The target is an Asp23/Gls24 family envelope stress response protein from Actinomycetes, or possibly one domain of it, with the sequence: MPEPRAQFELEVSHAHAIAEAVQKLNGVAGLDGGRYGSVNLLFPGERVSGMRRPDPRDDRHLQINVRVDISAQPDLYRLAEEIRSTARKACTELDRVDVEFSDAVDGLSAAPSKD

The binding site combines a helix with neighbouring strands and loops. The binder is an antibody Fv, which starts as: VH: EVQLVESGGGLVQPGGSLRLSCAASGFIFEVAVMNWVRQAPGKGLEWVGEIYDEANGYTTHYAESVKGRFTISRDDSKNSLYLQMNSLKTEDTAVYYCAREDDKQTGWVIRILGLDPWGQGTTVTVSS VL: DIVMTQTPLSLSVTPGQPASISCKSSQSLVNSSGYNALNWVLQKPGQSPQRLIYEASTRDSGVPDRFSGSGSGTDFTLKISRVEAEDVGVYYCMQAYYYPTFGQGTKLEIK

Modelled complex:
């Protein structure tokens, strides 16, 4: 039987570190909070859009909803693995990271690029 | 038009129970974090508690003064928020307001802007 | 809990004169985005509370520009440049950084 692990509470600083790291990946256009902002990770006084706890009592299990940039022509299987790895490097206490590609944009045709 | 209308207040004896309702309209209720705030006669405002949306497990939080006695619930199909008050004390006498947590999204961060709007209030009197 | 302390608790002001209300919090209200999670709320006689200002200095729609909020961190001020009769009521500061807590209120009256 595995040993019980120390208590871990996911904090806003963990969520910010995960979001910042994932957003920098090639093929990620952003995190997707859903049509009405219903996909968010709640903290007192703040929320992080595009993440949620699939089980609100399990702080080691996180879901990340990603807007993919199709102009990067990503291999979605490999991008999902990279997102999971990046999230776990940003927060080593995570046991499970679920990745959902919930939206897509075409960065070449959507708007002028920022410099 | 965003509106919050409370009802269910009244006179109740100490130790009794009462259930307040808040009817919401003019916004997407099912994704909103909702709050109860009260005001004792001649006194200031006191936060009572909150309830999150379904996507966040309908999680509730309460002020210490009401924890264990009050229960917040919601019915998203009826756009309604509820406050069940048990084991009432004379110090629970107040006007009870429902209020919506206002927010603003910038990128992946949702800033909490406070409580807006507030309902009109419903009066609870706990007296022998 | 974050303790909010208002001063003064009562003001009597001649119409057309300025008013200033101080609010101090027991800890910083600057959120991770750099904004102060501080509201000013007015309760006019016989009415429910109404938010006037959020994020310390941003006026809500319809709030006259004679109301201004300032401050950061733990020290905040609401100023009314020229008090009018319709401004009477009780002013509360409220923090939205954590579970909401309110100052004691400042009752504004016309002298």
């Amino acid at each position: 039987m595995p040993e019980p692990r120390a208590q871990f509470e996911l904090e806003v600083s963990h969520a910010h570190a995960i979001a910042e790291a994932v957003q920098k990946l090639n093929g990620v256009a952003g995190l997707d909070g859903g049509r009405y902002g219903s996909v968010n990770l709640l903290f007192p006084g703040e929320r992080v859009s595009g993440m949620r706890r699939p089980d609100p009592r399990d702080d080691r299990h996180l879901q990340i909803n990603v807007r993919v940039d199709i102009s990067a022509q990503p291999d979605l299987y490999r991008l999902a693995e990279e997102i999971r790895s990046t999230a776990r490097k940003a927060c080593t206490e995570l046991d499970r990271v679920d990745v959902e590609f919930s939206d897509a944009v075409d960065g070449l045709s959507a708007a002028p690029s920022k410099d | 038009e965003v509106q919050l209308v409370e009802s269910g207040g009244g006179l109740v004896q100490p130790g009794g129970s009462l259930r307040l309702s808040c009817a919401a309209s003019g916004f997407i209720f099912e994704v909103a974090v909702m709050n109860w705030v009260r005001q004792a006669p001649g006194k200031g405002l006191e936060w009572v508690g909150e309830i999150y949306d379904e996507a966040n497990g309908y999680t509730t939080h309460y002020a210490e003064s009401v924890k264990g006695r009050f229960t917040i619930s919601r019915d998203d199909s009826k756009n309604s928020l509820y406050l069940q008050m048990n084991s009432l004390k004379t110090e629970d006498t107040a006007v009870y307001y429902c209020a919506r947590e206002d927010d603003k999204q910038t990128g992946w961060v949702i800033r909490i802007l406070g409580l807006d709007p507030w309902g009109q209030g419903t009066t609870v009197t706990v007296s022998s | 809990d974050i303790v909010m302390t208002q001063t003064p608790l009562s003001l009597s002001v001649t119409p057309g004169q300025p008013a200033s209300i101080s609010c101090k919090s027991s800890q910083s209200l600057v959120n991770s985005s750099g904004y102060n999670a501080l509201n000013w709320v007015l309760q006019k006689p016989g009415q429910s509370p109404q938010r006037l200002i959020y994020e310390a200095s941003t006026r809500d729609s319809g709030v006259p520009d004679r109301f201004s909020g300032s401050g950061s961190g733990t020290d905040f001020t609401l100023k009314i440049s020229r008090v009018e009769a319709e401004d009477v009521g009780v002013y509360y500061c409220m923090q939205a950084y954590y579970y909401p807590t309110f100052g004691q209120g400042t009752k504004l009256e016309i002298k």

Numbering is sequential along each chain. Binder residues carry the prefix VH or VL, and unprefixed residues belong to the target. Initially, CDR-H3 pairs with a target strand through backbone hydrogen bonds from VH Trp108 to Ser49 and from VH Ile110 to Arg47, while CDR-H2 covers Leu42 and CDR-L1 meets Glu46.

Each design makes one edit to the template, the best design so far, and is compared with it. All structures and effects on binding are computed rather than measured.

## Design 1: VH Ile110 to Thr

Following the edit of VH Ile110 to Thr, the binder is predicted to bind less tightly. Isoleucine rests against Asn40, Arg47 and Ser49. The smaller, polar threonine may cover this surface less well, but the design has no reliable pose to confirm this.

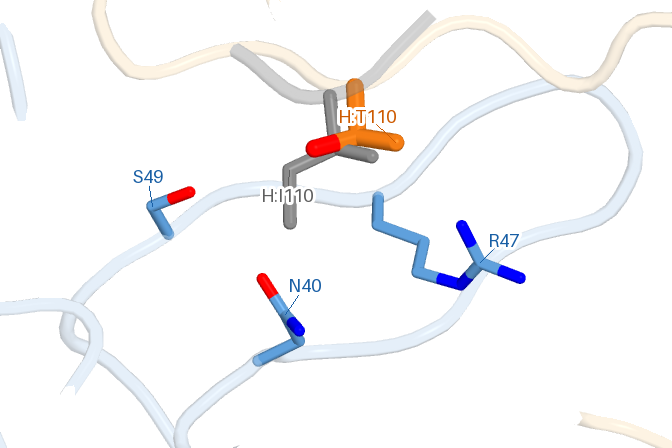
VH Ile110 to Thr, with the old side chain gray, the new one orange, and target Asn40, Arg47 and Ser49 blue. Dashes in these pictures mark polar contacts in a single prediction; only those that persist from model to model count as bonds in the text.

## Design 2: VL Ser32 to Trp

With VL Ser32 to Trp applied, predicted binding is enhanced. Serine's hydrogen bond to Glu46 gives way to packing against Val12, Ser13 and His16, and VH Trp108 gains a hydrogen bond to His16. The broad indole probably helps by burying helix surface. This design becomes the template.

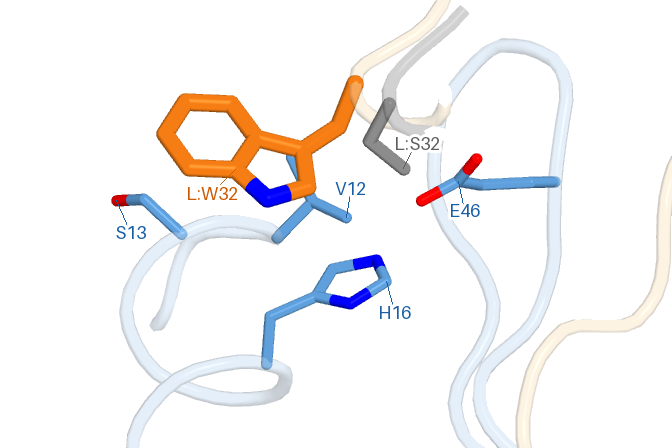
VL Ser32 to Trp, with Val12, Ser13, His16 and Glu46.

## Design 3: VH Trp108 to Tyr

In the VH Trp108 to Tyr variant, the modelled hold on the target is far stronger. Tyrosine keeps tryptophan's contacts with His16, Ala19, Glu20, Gln23 and Ser49, adding a hydrogen bond to Glu20 and packing against His16. A ring tipped with a hydroxyl seems to suit this partly polar helix face. The edit is carried forward.

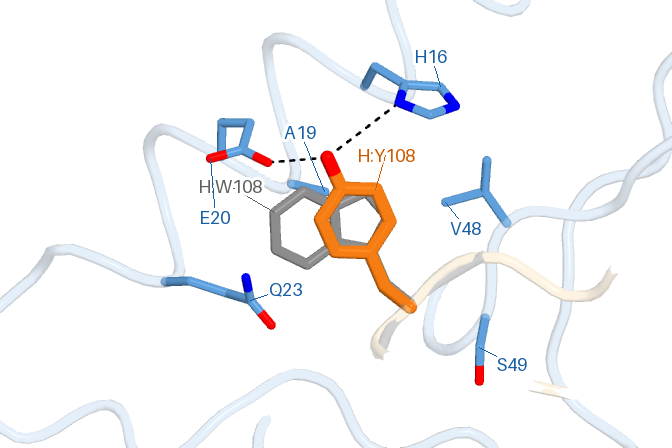
VH Trp108 to Tyr, with His16, Ala19, Glu20, Gln23 and Ser49.

## Design 4: VL Trp32 to Val

Introducing VL Trp32 to Val is expected to lower binding sharply. Valine still reaches Val12 and His16, but loses Ser13 and a backbone hydrogen bond to Glu46. The bond from VH Tyr108 to His16 also disappears, suggesting that the large ring supports neighbouring contacts.

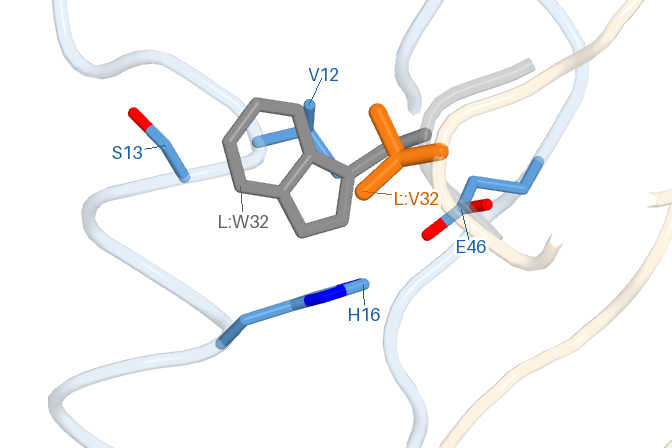
VL Trp32 to Val, with Val12, Ser13, His16 and Glu46.

## Design 5: VH Asn56 to Val

After VH Asn56 to Val, the binder is predicted to bind about as tightly as the template. Both side chains lie against Leu42, a contact that apparently needs no amide. The template keeps asparagine.

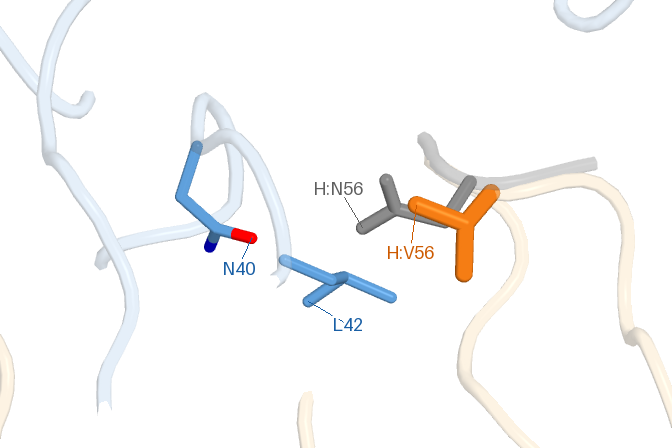
VH Asn56 to Val, with Asn40 and Leu42.

## Design 6: VH Ile110 to Pro

With VH Ile110 to Pro in place, computed binding is greatly reduced. No dependable pose emerges. Proline lacks a backbone amide hydrogen and restricts the chain, so it plausibly disrupts the pairing that isoleucine makes with Arg47.

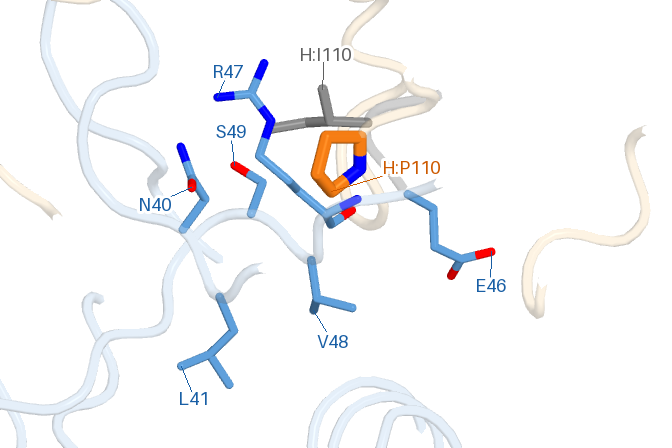
VH Ile110 to Pro, laid onto the template's pose, with Asn40, Arg47 and Ser49.

## Design 7: VL Ala37 to Val

In the VL Ala37 to Val variant, the predicted hold is stronger. Alanine makes no consistent contact, whereas valine reaches Gly45. Filling the space beside this glycine appears to outweigh the loss of its backbone hydrogen bond with VH Ile112. The edit joins the template.

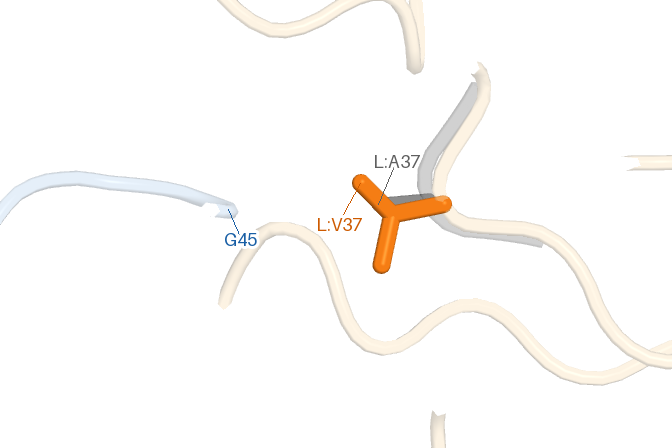
VL Ala37 to Val, with Gly45.

## Design 8: VL Asn31 to Thr

Introducing VL Asn31 to Thr is expected to leave binding roughly intact. Both residues sit against Gly45 and Glu46. A hydrogen bond to the Gly45 backbone is traded for one to Glu46, seemingly an even exchange, and the template stands.

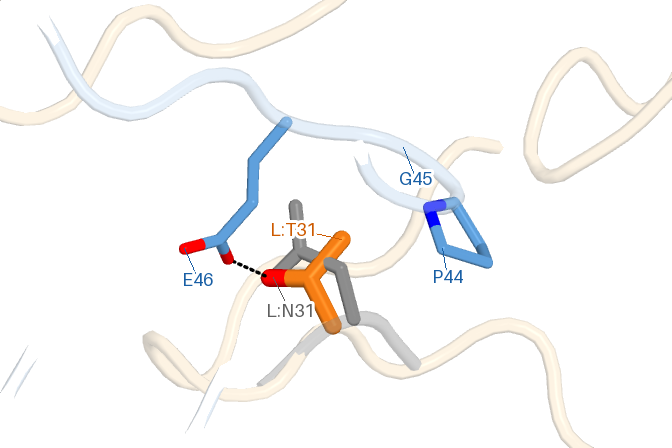
VL Asn31 to Thr, with Pro44, Gly45 and Glu46.

## Design 9: VH Ile110 to His

Following VH Ile110 to His, the binder is predicted to bind less tightly. Histidine preserves the Arg47 contacts but loses those with Asn40 and Ser49, and VH Gln105 no longer bonds to Ser49. Backbone pairing alone seems insufficient, and the threonine result likewise suggests a need for nonpolar bulk.

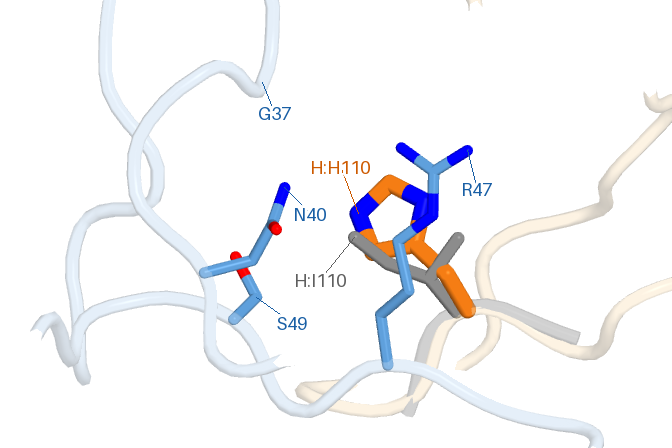
VH Ile110 to His, with Gly37, Asn40, Arg47 and Ser49.

## Design 10: VH Tyr52 to Arg

With VH Tyr52 to Arg applied, modelled binding is broadly maintained. Arginine covers Leu42 as tyrosine does. Gains elsewhere, including a salt bridge from VH Asp53 to Arg47, may offset lost packing at Tyr36, Asn40 and Glu46. The edit is not retained.

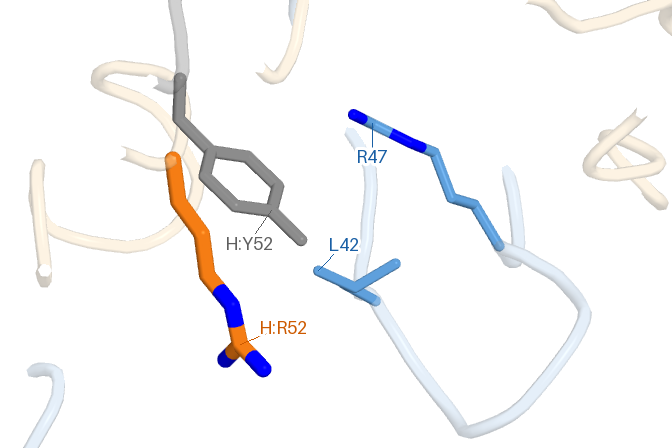
VH Tyr52 to Arg, with Leu42 and Arg47.

## Design 11: VL Tyr98 to Leu

In the VL Tyr98 to Leu variant, the computed hold is essentially unchanged. Tyrosine has no lasting target contact in the template, while leucine meets Pro44. This contact apparently adds little, and tyrosine stays.

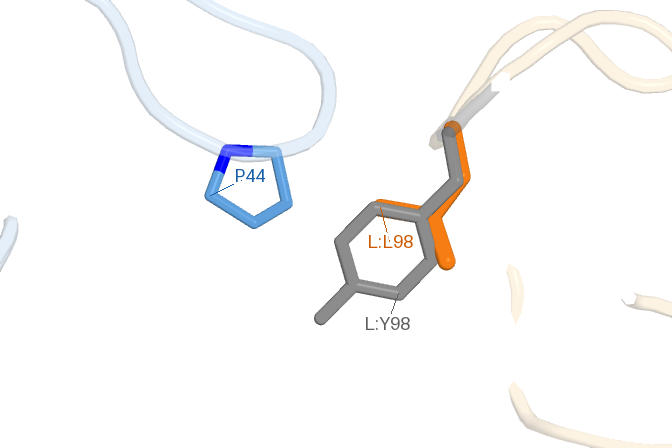
VL Tyr98 to Leu, with Pro44.

## Design 12: VL Trp32 to Ser

Introducing VL Trp32 to Ser is predicted to lower binding. Serine regains its hydrogen bond to Glu46 and still touches Val12, but leaves Ser13 and His16. As with valine here, VH Tyr108 loses its bond to His16. Helix coverage seems worth more than the added polar contact.

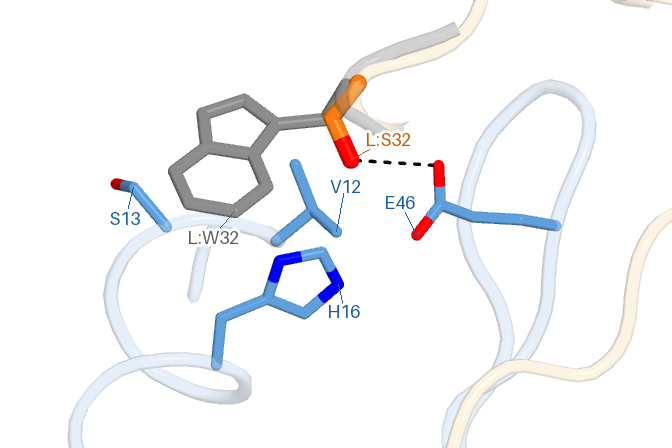
VL Trp32 to Ser, with Val12, Ser13, His16 and Glu46.

## Design 13: VL Ser33 to Arg

Following VL Ser33 to Arg, the binder is expected to bind far less tightly. Serine bonds to Glu46 through both backbone and side chain. Arginine instead lies against His16 and forms a salt bridge with Glu20, which apparently cannot replace the anchoring at Glu46.

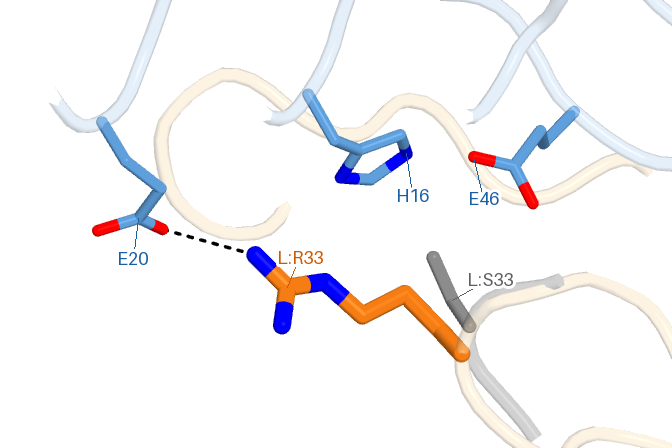
VL Ser33 to Arg, with His16, Glu20 and Glu46.

## Design 14: VH Val109 to Tyr

With VH Val109 to Tyr applied, predicted binding is greatly reduced. Tyrosine keeps valine's packing against Glu46, hydrogen bonds to it and reaches His16. However, VH Ile110 loses Asn40, VH Ile112 loses Glu46, and VL Asn31 stops packing against Gly45. The larger ring may displace its neighbours.

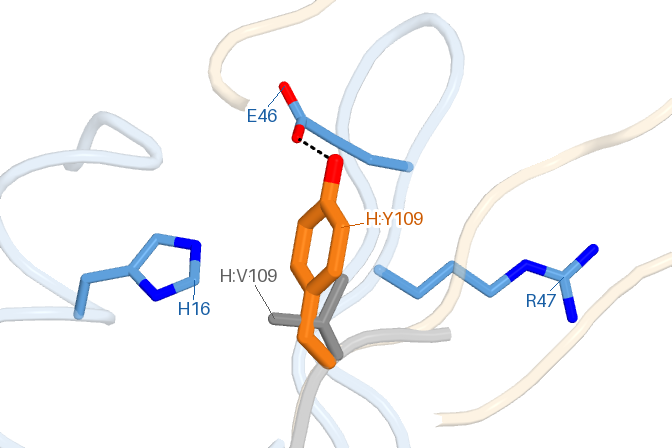
VH Val109 to Tyr, with His16, Glu46 and Arg47.

## Design 15: VL Tyr98 to Phe

In the VL Tyr98 to Phe variant, the modelled hold is about the same. Neither ring engages the target consistently, so the hydroxyl seems dispensable. The template is kept.

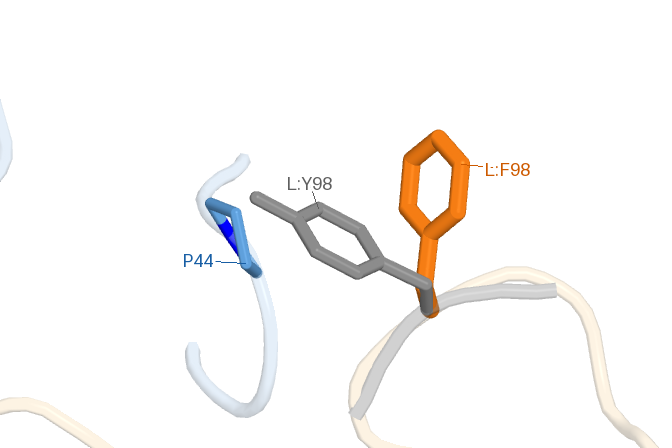
VL Tyr98 to Phe, with Pro44.

## Design 16: VH Asp53 to Leu

Introducing VH Asp53 to Leu is expected to leave binding much as it is. Aspartate only grazes Arg47, and leucine merely brushes Ser38, Asn40 and Arg47. Charge probably matters little at so marginal a contact, and aspartate remains.

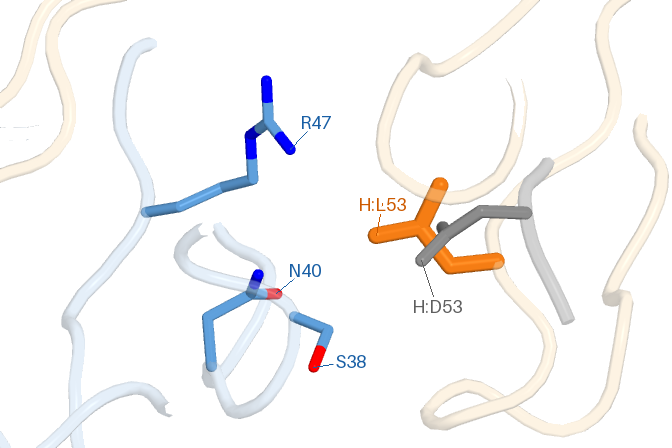
VH Asp53 to Leu, with Ser38, Asn40 and Arg47.

## Design 17: VH Tyr108 to Glu

After VH Tyr108 to Glu, the binder is predicted to bind far less tightly. Glutamate retains the pairing with Ser49, touches Ala19 and Val48 and bonds to Gln23, but loses His16 and Glu20. Removing the ring and placing a negative charge near Glu20 probably both contribute.

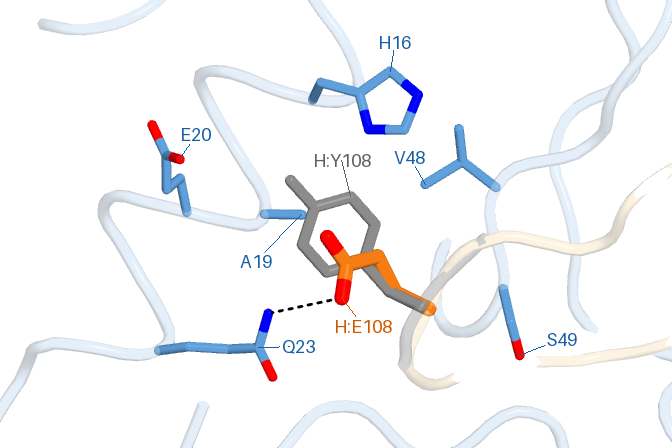
VH Tyr108 to Glu, with His16, Ala19, Glu20, Gln23, Val48 and Ser49.

## The final design

The best design is Design 7, which combines VL Ser32 to Trp, VH Trp108 to Tyr and VL Ala37 to Val and is predicted to bind far better than the start. Its sequence is: VH: EVQLVESGGGLVQPGGSLRLSCAASGFIFEVAVMNWVRQAPGKGLEWVGEIYDEANGYTTHYAESVKGRFTISRDDSKNSLYLQMNSLKTEDTAVYYCAREDDKQTGYVIRILGLDPWGQGTTVTVSS VL: DIVMTQTPLSLSVTPGQPASISCKSSQSLVNWSGYNVLNWVLQKPGQSPQRLIYEASTRDSGVPDRFSGSGSGTDFTLKISRVEAEDVGVYYCMQAYYYPTFGQGTKLEIK

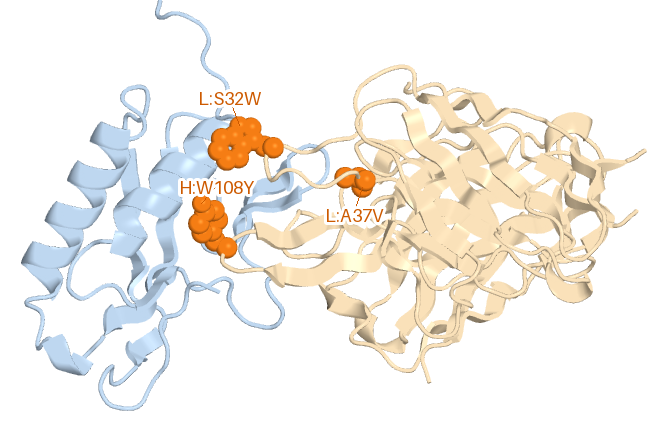
The final complex, with the target pale blue, the binder pale orange and side chains that differ from the start as orange spheres.

In this confidently modelled interface, CDR-H3 pairs with the target strand, supported by a salt bridge from VH Glu101 to Arg47, and shares the helix with CDR-L1. Against the helix, the predictions favor aromatic residues: tyrosine at VH 108, bonding to His16 and Glu20, and tryptophan at VL 32. Along the strand and adjoining loop, they favor branched nonpolar residues, namely VH Ile110, VH Val109 and VL Val37, with the small, polar VL Ser33 holding Glu46. VH positions 52, 53 and 56 and VL positions 31 and 98 tolerate the edits tried.

The predictions disfavor shrinking VL Trp32, placing an acid at VH 108, or putting proline or polar residues at VH 110. They also disfavor bulky residues at VH 109 and VL 33, where new contacts come at the expense of existing ones.